# Side-chain choices for a minibinder against an actinomycete cupin

An arginine on a loop, long, flexible and positively charged, is the most distinctive residue of this site on a cupin type-2 domain-containing protein from Actinomycetes. The protein was the target for variants of a 78-residue helical minibinder. Every structure and outcome here was computed, and none was measured.

Target sequence: MIDRRTLIRNGGAAAAGALGVTALVPTAATAAPTGDGPRDAHHHCPADHTGPTGAVDPSDPTSGVTRTVLQRHPSPAQGWDTVQTLVQIPKGKESGRHSHPGVEVGYLVRGDVLMLFDDGRVLRLRTGDPFFIPTGAIHNARNVGEETTMMLSTYVVDETKPLVTTYEHGPAASRP

Starting binder: SEKRRDLYEKLNPDEIIDAQKYLYEYFQEVMNGDPASADGKKRLREIHDAFVLLYKVLQEKGGSTSEVDGMKAEIEAN

Here is the predicted structure of the unmutated complex.
């Protein structure tokens, strides 16, 4: 156990790389960078406002979702990084099915979330609730509230792998 | 285990149906991959067990199963 209190230093580390394994053969795991990576140059705000552009696409269930790296440090266990992100999910949107190469301990800063796991676990989370994602567990955070969800997520992950691996659905998912 | 059922009991019928649709999409993904592999078989069993338990809780809460009956039949057939 580490009692490092005070990590109120800063954020801003670069995002993990992308891994495209979507082999259209069905759904392949895709290691997508967080929203803080190269694809996410937009202005982010807690009120589900992604800026003046048409960045939020009503037909895309993950449109406007961002993952901003607040800080990243070597973990005491060699080969592992401690990464902290702010995840924002607009109203009516979801993170999409994804996994991490390590554990995630999170805290719902604001929102109303249905956390869905591929193994059938379901968590109903509200503002102030903690949550835990085991290594490799495929999960999807769905915003079921009226405001932009804000999650403070801290990961302990394999430093050699992308932070996020994304999984696509099979046939047409015309609905989130 | 009993913890999973406790979690499902906290869901309203619409949330249960959403979870079942999610599992069905995952079921389709596994079937489009290698369902006969050891990993595929394990995942199908996990999906089946979760889907059936959610179905029972949905019924106990008085929710309509009409949206998920076909999915259940497909999952149970595999």
């Amino acid at each position: 156990m580490i009692d490092r209190r005070t990590l109120i230093r800063n954020g801003g580390a670069a995002a993990a790389g992308a891994l495209g394994v979507t082999a259209l053969v069905p759904t392949a795991a895709t290691a997508a960078p967080t929203g803080d990576g190269p694809r996410d140059a937009h202005h982010h705000c807690p009120a589900d406002h992604t800026g003046p552009t048409g960045a939020v696409d009503p037909s895309d269930p993950t449109s406007g979702v961002t993952r901003t790296v607040l800080q990243r440090h070597p973990s005491p266990a060699q080969g592992w990084d401690t990464v902290q992100t702010l995840v924002q999910i607009p109203k009516g949107k979801e993170s999409g099915r994804h996994s991490h190469p390590g554990v995630e301990v999170g805290y719902l800063v604001r929102g109303d979330v249905l956390m869905l796991f591929d193994d059938g676990r379901v968590l109903r989370l509200r503002t102030g609730d903690p949550f835990f994602i085991p290594t490799g567990a495929i999960h999807n955070a769905r915003n079921v509230g009226e405001e932009t969800t804000m999650m403070l997520s801290t990961y302990v992950v394999d430093e050699t792998k992308p932070l996020v691996t994304t999984y696509e659905h099979g046939p047409a998912a015309s609905r989130p | 285990s009993e913890k999973r059922r406790d979690l499902y009991e906290k869901l309203n019928p619409d949330e249960i149906i959403d979870a079942q649709k999610y599992l069905y999409e995952y079921f389709q993904e596994v079937m489009n991959g290698d369902p006969a592999s050891a990993d595929g078989k394990k995942r199908l069993r996990e999906i089946h067990d979760a889907f059936v338990l959610l179905y029972k809780v949905l019924q106990e809460k008085g929710g309509s199963t009409s949206e998920v009956d076909g999915m259940k039949a497909e999952i149970e057939a595999n």

## 1. Arg4Glu

Arg4Glu, a charge reversal in a binder loop, ranked worse than the starting design. Neither had a reliable placement on the target, so contacts could not explain the difference.

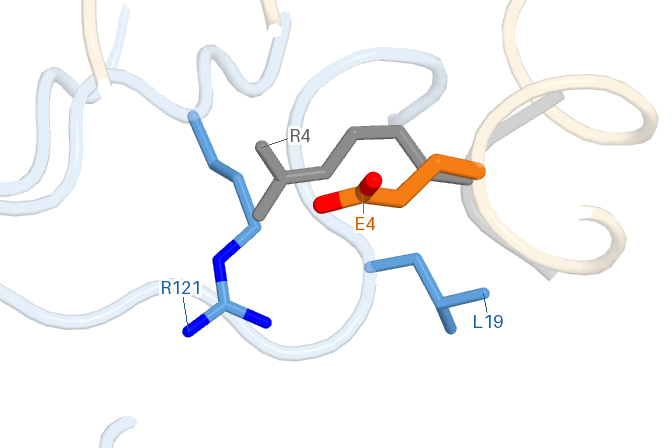
Arg4Glu with target Leu19 and Arg121, the old binder laid onto the new pose, showing the old side chain in gray, the new in orange and target residues in blue. In every panel, a dashed line is a polar contact in that particular model; the text counts only contacts that most of the models share.

## 2. Ala19Leu

With Ala19Leu in the binder's second helix, predicted affinity decreased. Leucine offered more hydrophobic surface than alanine, but the binder still found no definite position, leaving the cause unclear.

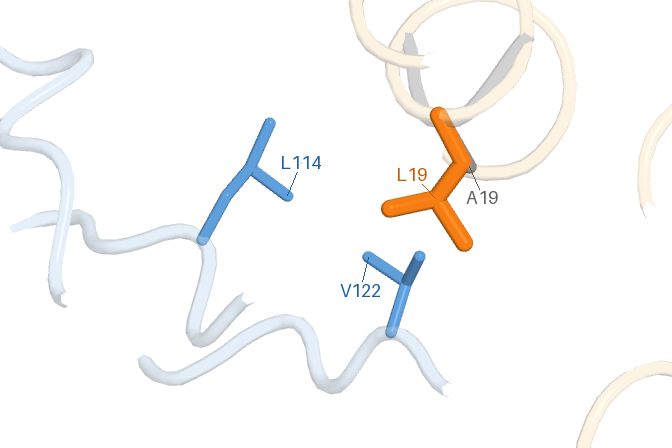
Ala19Leu with target Leu114 and Val122, the old binder overlaid on the new pose.

## 3. Leu11Ile

Computed binding went down with Leu11Ile, in a binder loop. The mutation kept the side chain's size and moved its branch closer to the backbone. There was no trustworthy complex to interpret.

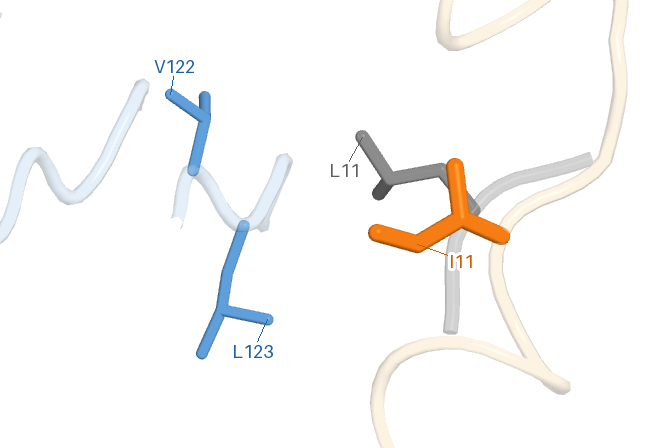
Leu11Ile with target Val122 and Leu123, the old binder overlaid on the new pose.

## 4. Leu11Val

Leu11Val also ranked worse, and the start remained the running best. Valine and isoleucine both branch beside the backbone, which this loop may have tolerated poorly, although the binding arrangement was again too uncertain to tell.

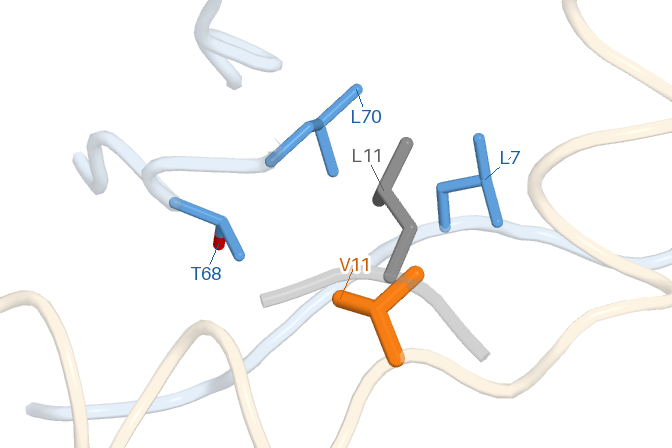
Leu11Val with target Leu7, Thr68 and Leu70, the old binder overlaid on the new pose.

## 5. Asp18Ile

Asp18Ile, in the second helix, increased predicted affinity greatly. The binder now took up a well-defined position, with Ile18 resting against Leu114 and Arg142 on the target's strands.

Aspartate might seem a natural partner for an arginine, but burying its charge beside a leucine is costly. Isoleucine probably suited both the leucine and the hydrocarbon stretch of the arginine side chain. The mutation was carried forward.

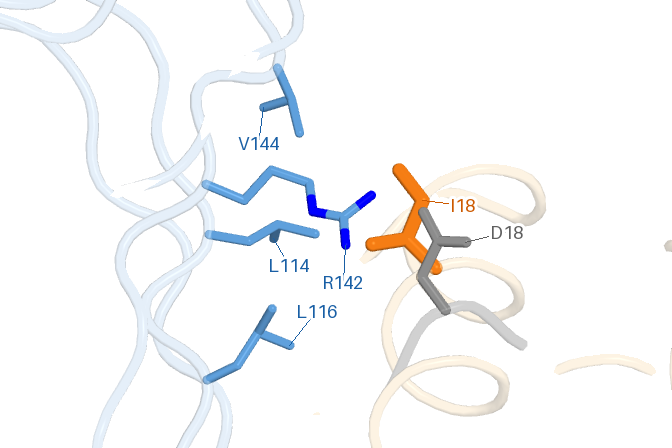
Asp18Ile with target Leu114, Leu116, Arg142 and Val144.

## 6. Tyr26Glu

Farther along that helix, Tyr26Glu ranked far worse than the running best. The tyrosine had leaned on target Asp118, and with glutamate the binder lost its defined placement. Removing the ring and bringing a negative charge toward that aspartate may both have contributed.

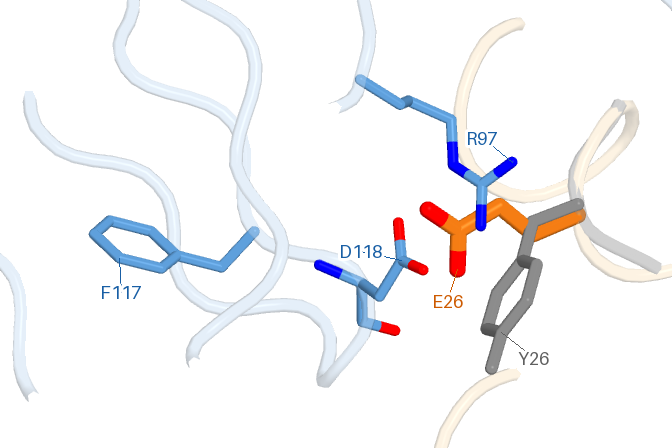
Tyr26Glu laid onto the earlier pose, with target Arg97, Phe117 and Asp118.

## 7. Arg4Tyr

The loop mutation Arg4Tyr was predicted to boost binding and joined Ile18 in the running best. Arginine had hydrogen-bonded to the backbone of target Asp119 and touched Arg121. Tyrosine also hydrogen-bonded to Asp119, while lying along target Asp119, Gly120 and Arg121. Binder Tyr8 gained contact with Gly120 as well.

A flat, neutral ring plausibly covered this stretch of the target better, and it avoided placing a positive charge beside Arg121.

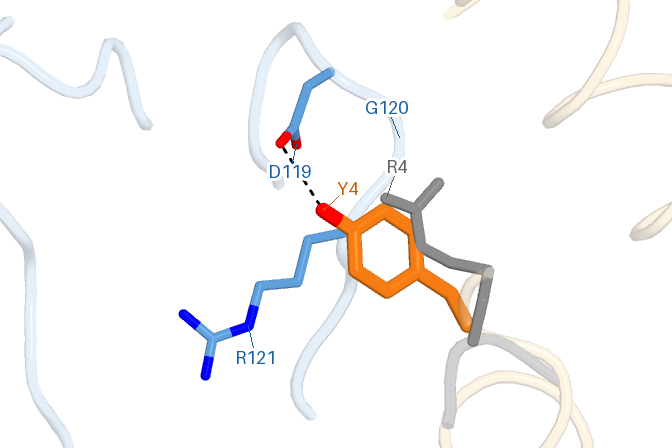
Arg4Tyr with target Asp119, Gly120 and Arg121.

## 8. Glu25Phe

Computed binding dropped sharply with Glu25Phe, in the second helix. Glutamate had made no persistent contact with the target, yet the variant could no longer be placed reliably. No lost interaction accounted for this, though the ring's bulk or the missing charge may have mattered.

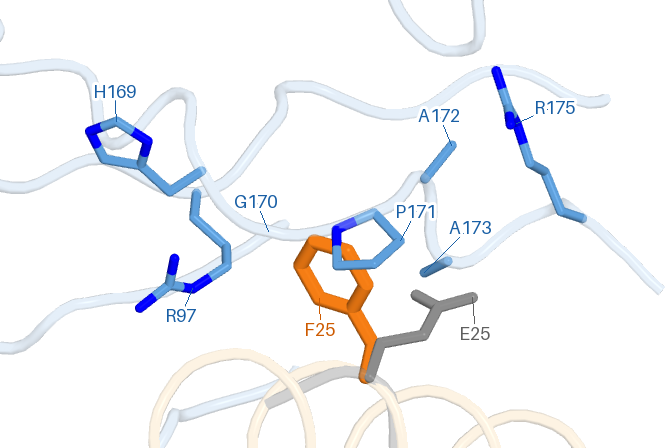
Glu25Phe laid onto the earlier pose, with target residues including Arg97, His169, Gly170 and Pro171.

## 9. Tyr4Phe

Tyr4Phe left predicted affinity about the same. Without the hydroxyl, the binder loop lost its hydrogen bond to target Asp119, but the ring still covered Asp119, Gly120 and Arg121. This suggested that the ring supplied most of tyrosine's benefit. Tyr4 was retained.

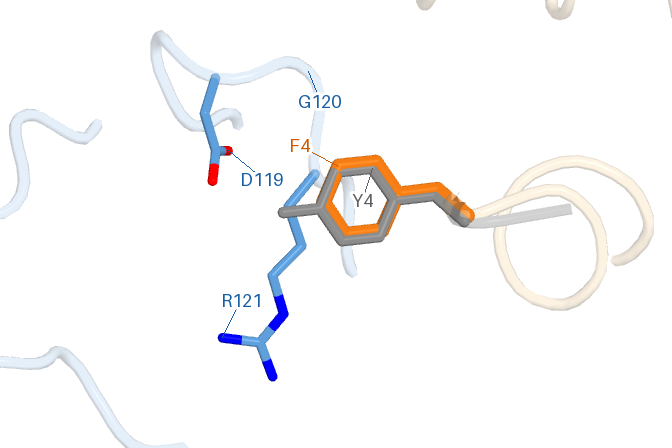
Tyr4Phe with target Asp119, Gly120 and Arg121.

## 10. Glu15Lys

Glu15Lys, early in the second helix, was expected to reduce affinity severely. Glutamate had formed a salt bridge with target Arg124 and nestled against both that residue and Leu114. With lysine, no dependable complex emerged, probably because attraction to the arginine had turned into repulsion.

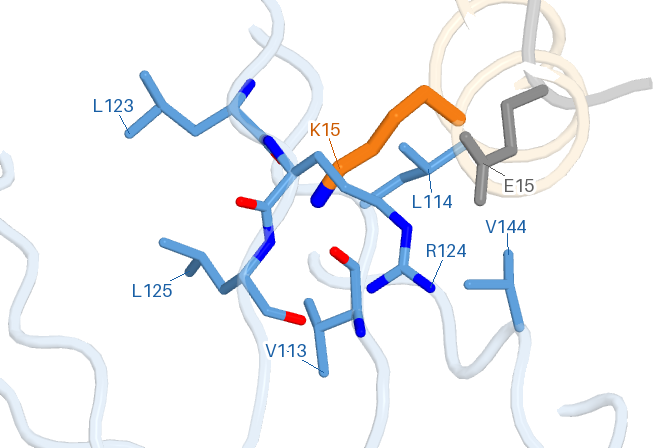
Glu15Lys laid onto the earlier pose, with target residues including Leu114 and Arg124.

## 11. Tyr8Ile

In the binder's first helix, Tyr8Ile ranked far worse. Tyrosine had hydrogen-bonded to the backbone of target Gly120 and sat against Gly120 and Val122. Isoleucine is shorter and has no hydroxyl, which may explain why the binder's position became uncertain despite the hydrophobic replacement.

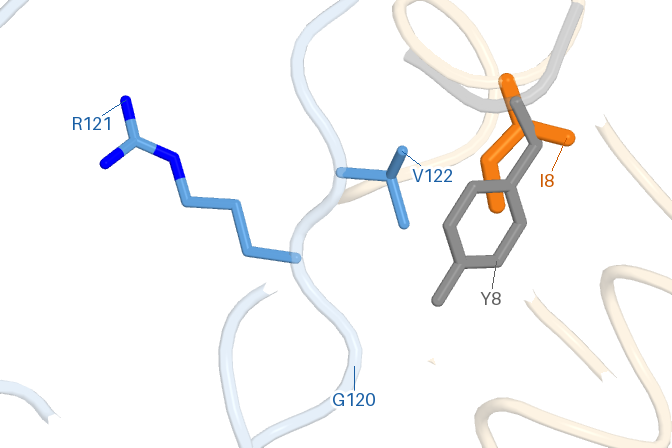
Tyr8Ile laid onto the earlier pose, with target Gly120, Arg121 and Val122.

## 12. Glu29Ile

Computed binding held roughly steady with Glu29Ile, late in the second helix. The salt bridge to target Arg97 disappeared, but isoleucine met target loop residues Glu168, His169 and Gly170, and binder Tyr26 picked up contact with Arg97. The new packing apparently offset the lost charge pair. The running best kept Glu29.

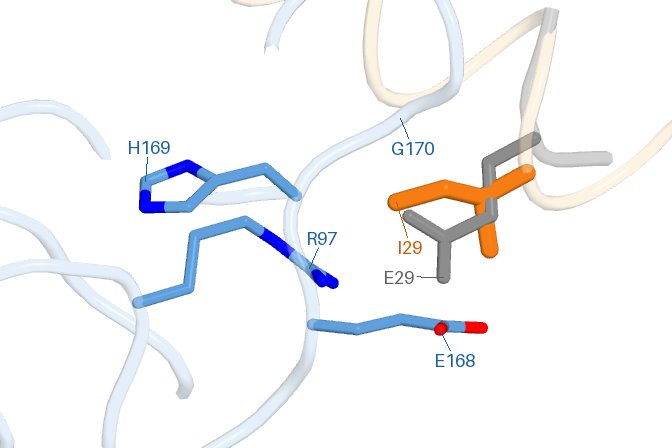
Glu29Ile with target Arg97, Glu168, His169 and Gly170.

## 13. Glu29Ala

Glu29Ala was predicted to diminish binding. It too removed the salt bridge and let binder Tyr26 touch target Arg97, but alanine itself reached only target His169. Compared with isoleucine, a methyl group seemed too small to make up the loss.

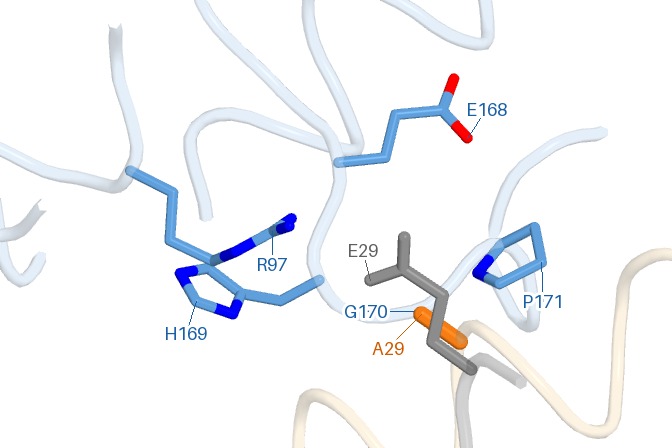
Glu29Ala with target Arg97, Glu168, His169, Gly170 and Pro171.

## 14. Lys21Arg

Lys21Arg, in the second helix, ranked about level with the running best and was not adopted. The charge was preserved, and neither side chain engaged the target consistently. Binder Tyr26 again gained contact with target Arg97, with no evident benefit.

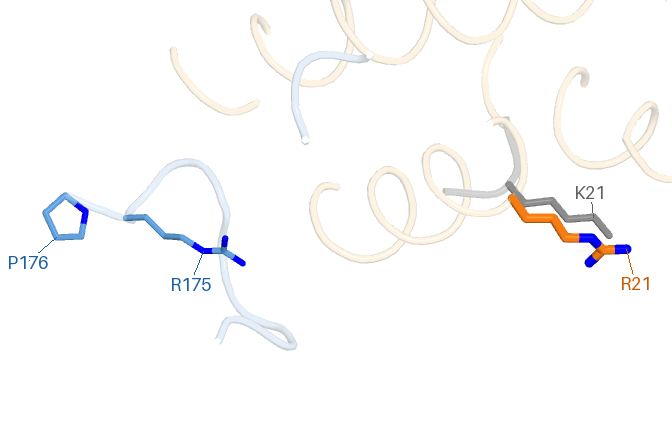
Lys21Arg with target Arg175 and Pro176.

## 15. Tyr26Arg

Predicted affinity increased with Tyr26Arg, and the variant became the running best. Where tyrosine had touched target Asp118, arginine lay against both Asp118 and Arg97. Nearby on the second helix, binder Leu23 gained contact with target Gly120.

The gain came despite a positive charge close to Arg97. The flat guanidinium groups of arginines can stack, especially near acidic residues, so the neighbouring Asp118 may have eased the repulsion.

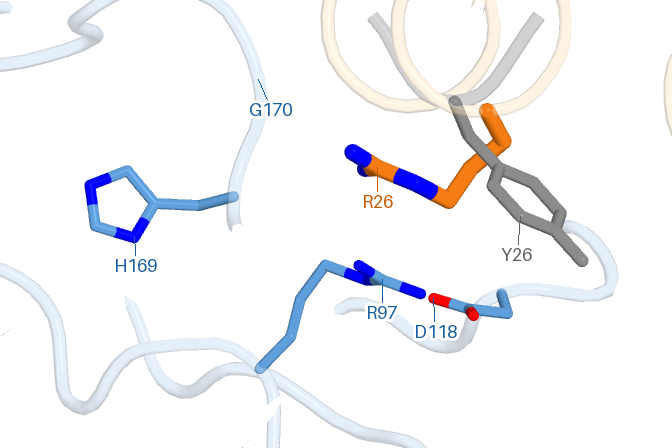
Tyr26Arg with target Arg97, Asp118, His169 and Gly170.

## 16. Tyr8His

With Tyr8His, computed binding went down. Histidine kept none of tyrosine's hold on target Gly120 and Val122, and the binder shifted. Its Tyr4 lost the hydrogen bond to target Asp119 and its packing against Asp119 and Gly120. Binder Lys10 and Leu11 instead met target Arg124, and a backbone hydrogen bond linked Lys10 to target Arg126.

Together with Tyr8Ile, this suggested that tyrosine's reach and hydroxyl helped set the position of the whole binder.

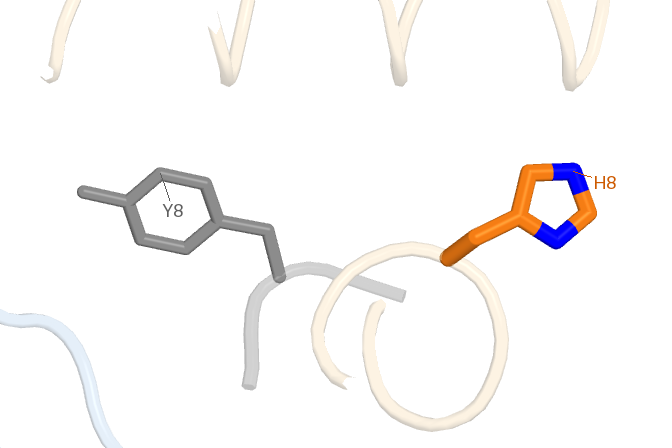
Tyr8His with the old binder overlaid on the new pose and no target residue near enough to draw.

## 17. Arg26Lys

Arg26Lys ranked worse, so arginine stayed. Lysine formed a salt bridge with target Asp118 and remained near the positive charge of Arg97, but no longer packed against that arginine. Binder Leu23 also lost contact with target Gly120. Positive charge alone thus seemed insufficient, and arginine's broad, flat tip probably contributed.

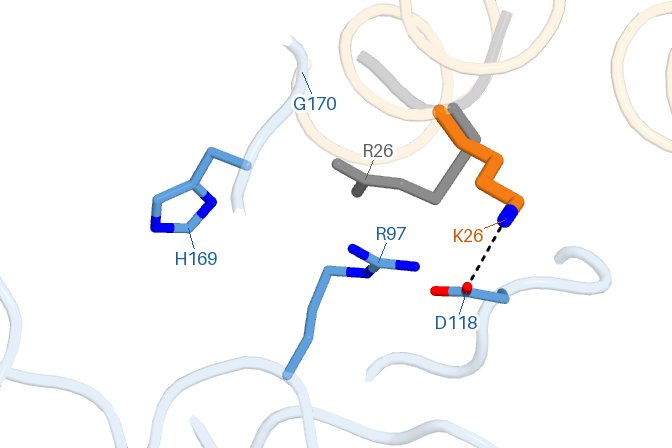
Arg26Lys with target Arg97, Asp118, His169 and Gly170.

## What this target wants from a binder

The best design overall carried Arg4Tyr/Asp18Ile/Tyr26Arg. It ranked far better than the start and had a confidently predicted interface.

Final binder: SEKYRDLYEKLNPDEIIIAQKYLYERFQEVMNGDPASADGKKRLREIHDAFVLLYKVLQEKGGSTSEVDGMKAEIEAN

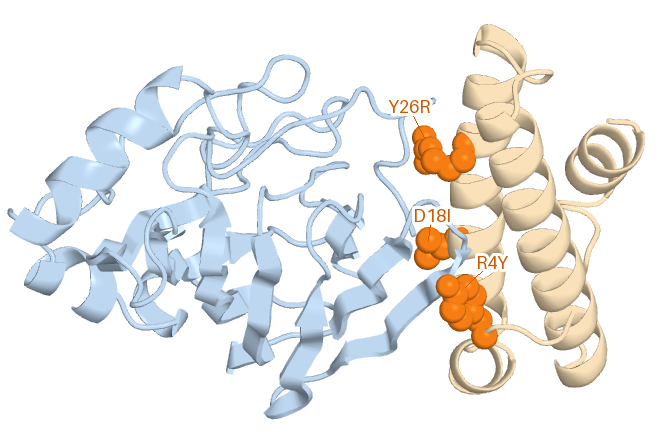
The final complex, with the target in pale blue, the binder in pale orange and the side chains from Arg4Tyr/Asp18Ile/Tyr26Arg as orange spheres.

On the target's strands, the predictions favored a hydrophobic side chain at binder position 18, against Leu114 and Arg142. Isoleucine there gave the largest improvement. Beside it, they favored glutamate at position 15, paired with target Arg124.

Around target Asp119 to Val122, they favored aromatic rings. Tyrosine and phenylalanine served about equally at binder position 4, while position 8 did better with tyrosine than with isoleucine or histidine.

Near target Arg97 and Asp118, arginine was the best residue tried at binder position 26, and position 29 accepted either a salt-bridging glutamate or a well-packed isoleucine. Binder Tyr22 hydrogen-bonded to Asp118 and binder Arg43 formed a salt bridge with it, but neither was varied, so their importance remained untested.

The predictions disfavored a positive charge facing target Arg124, acidic residues at binder positions 18 and 26, and alanine at position 29. They also went strongly against phenylalanine at position 25, even though the glutamate it replaced had no lasting contact with the target at that stage.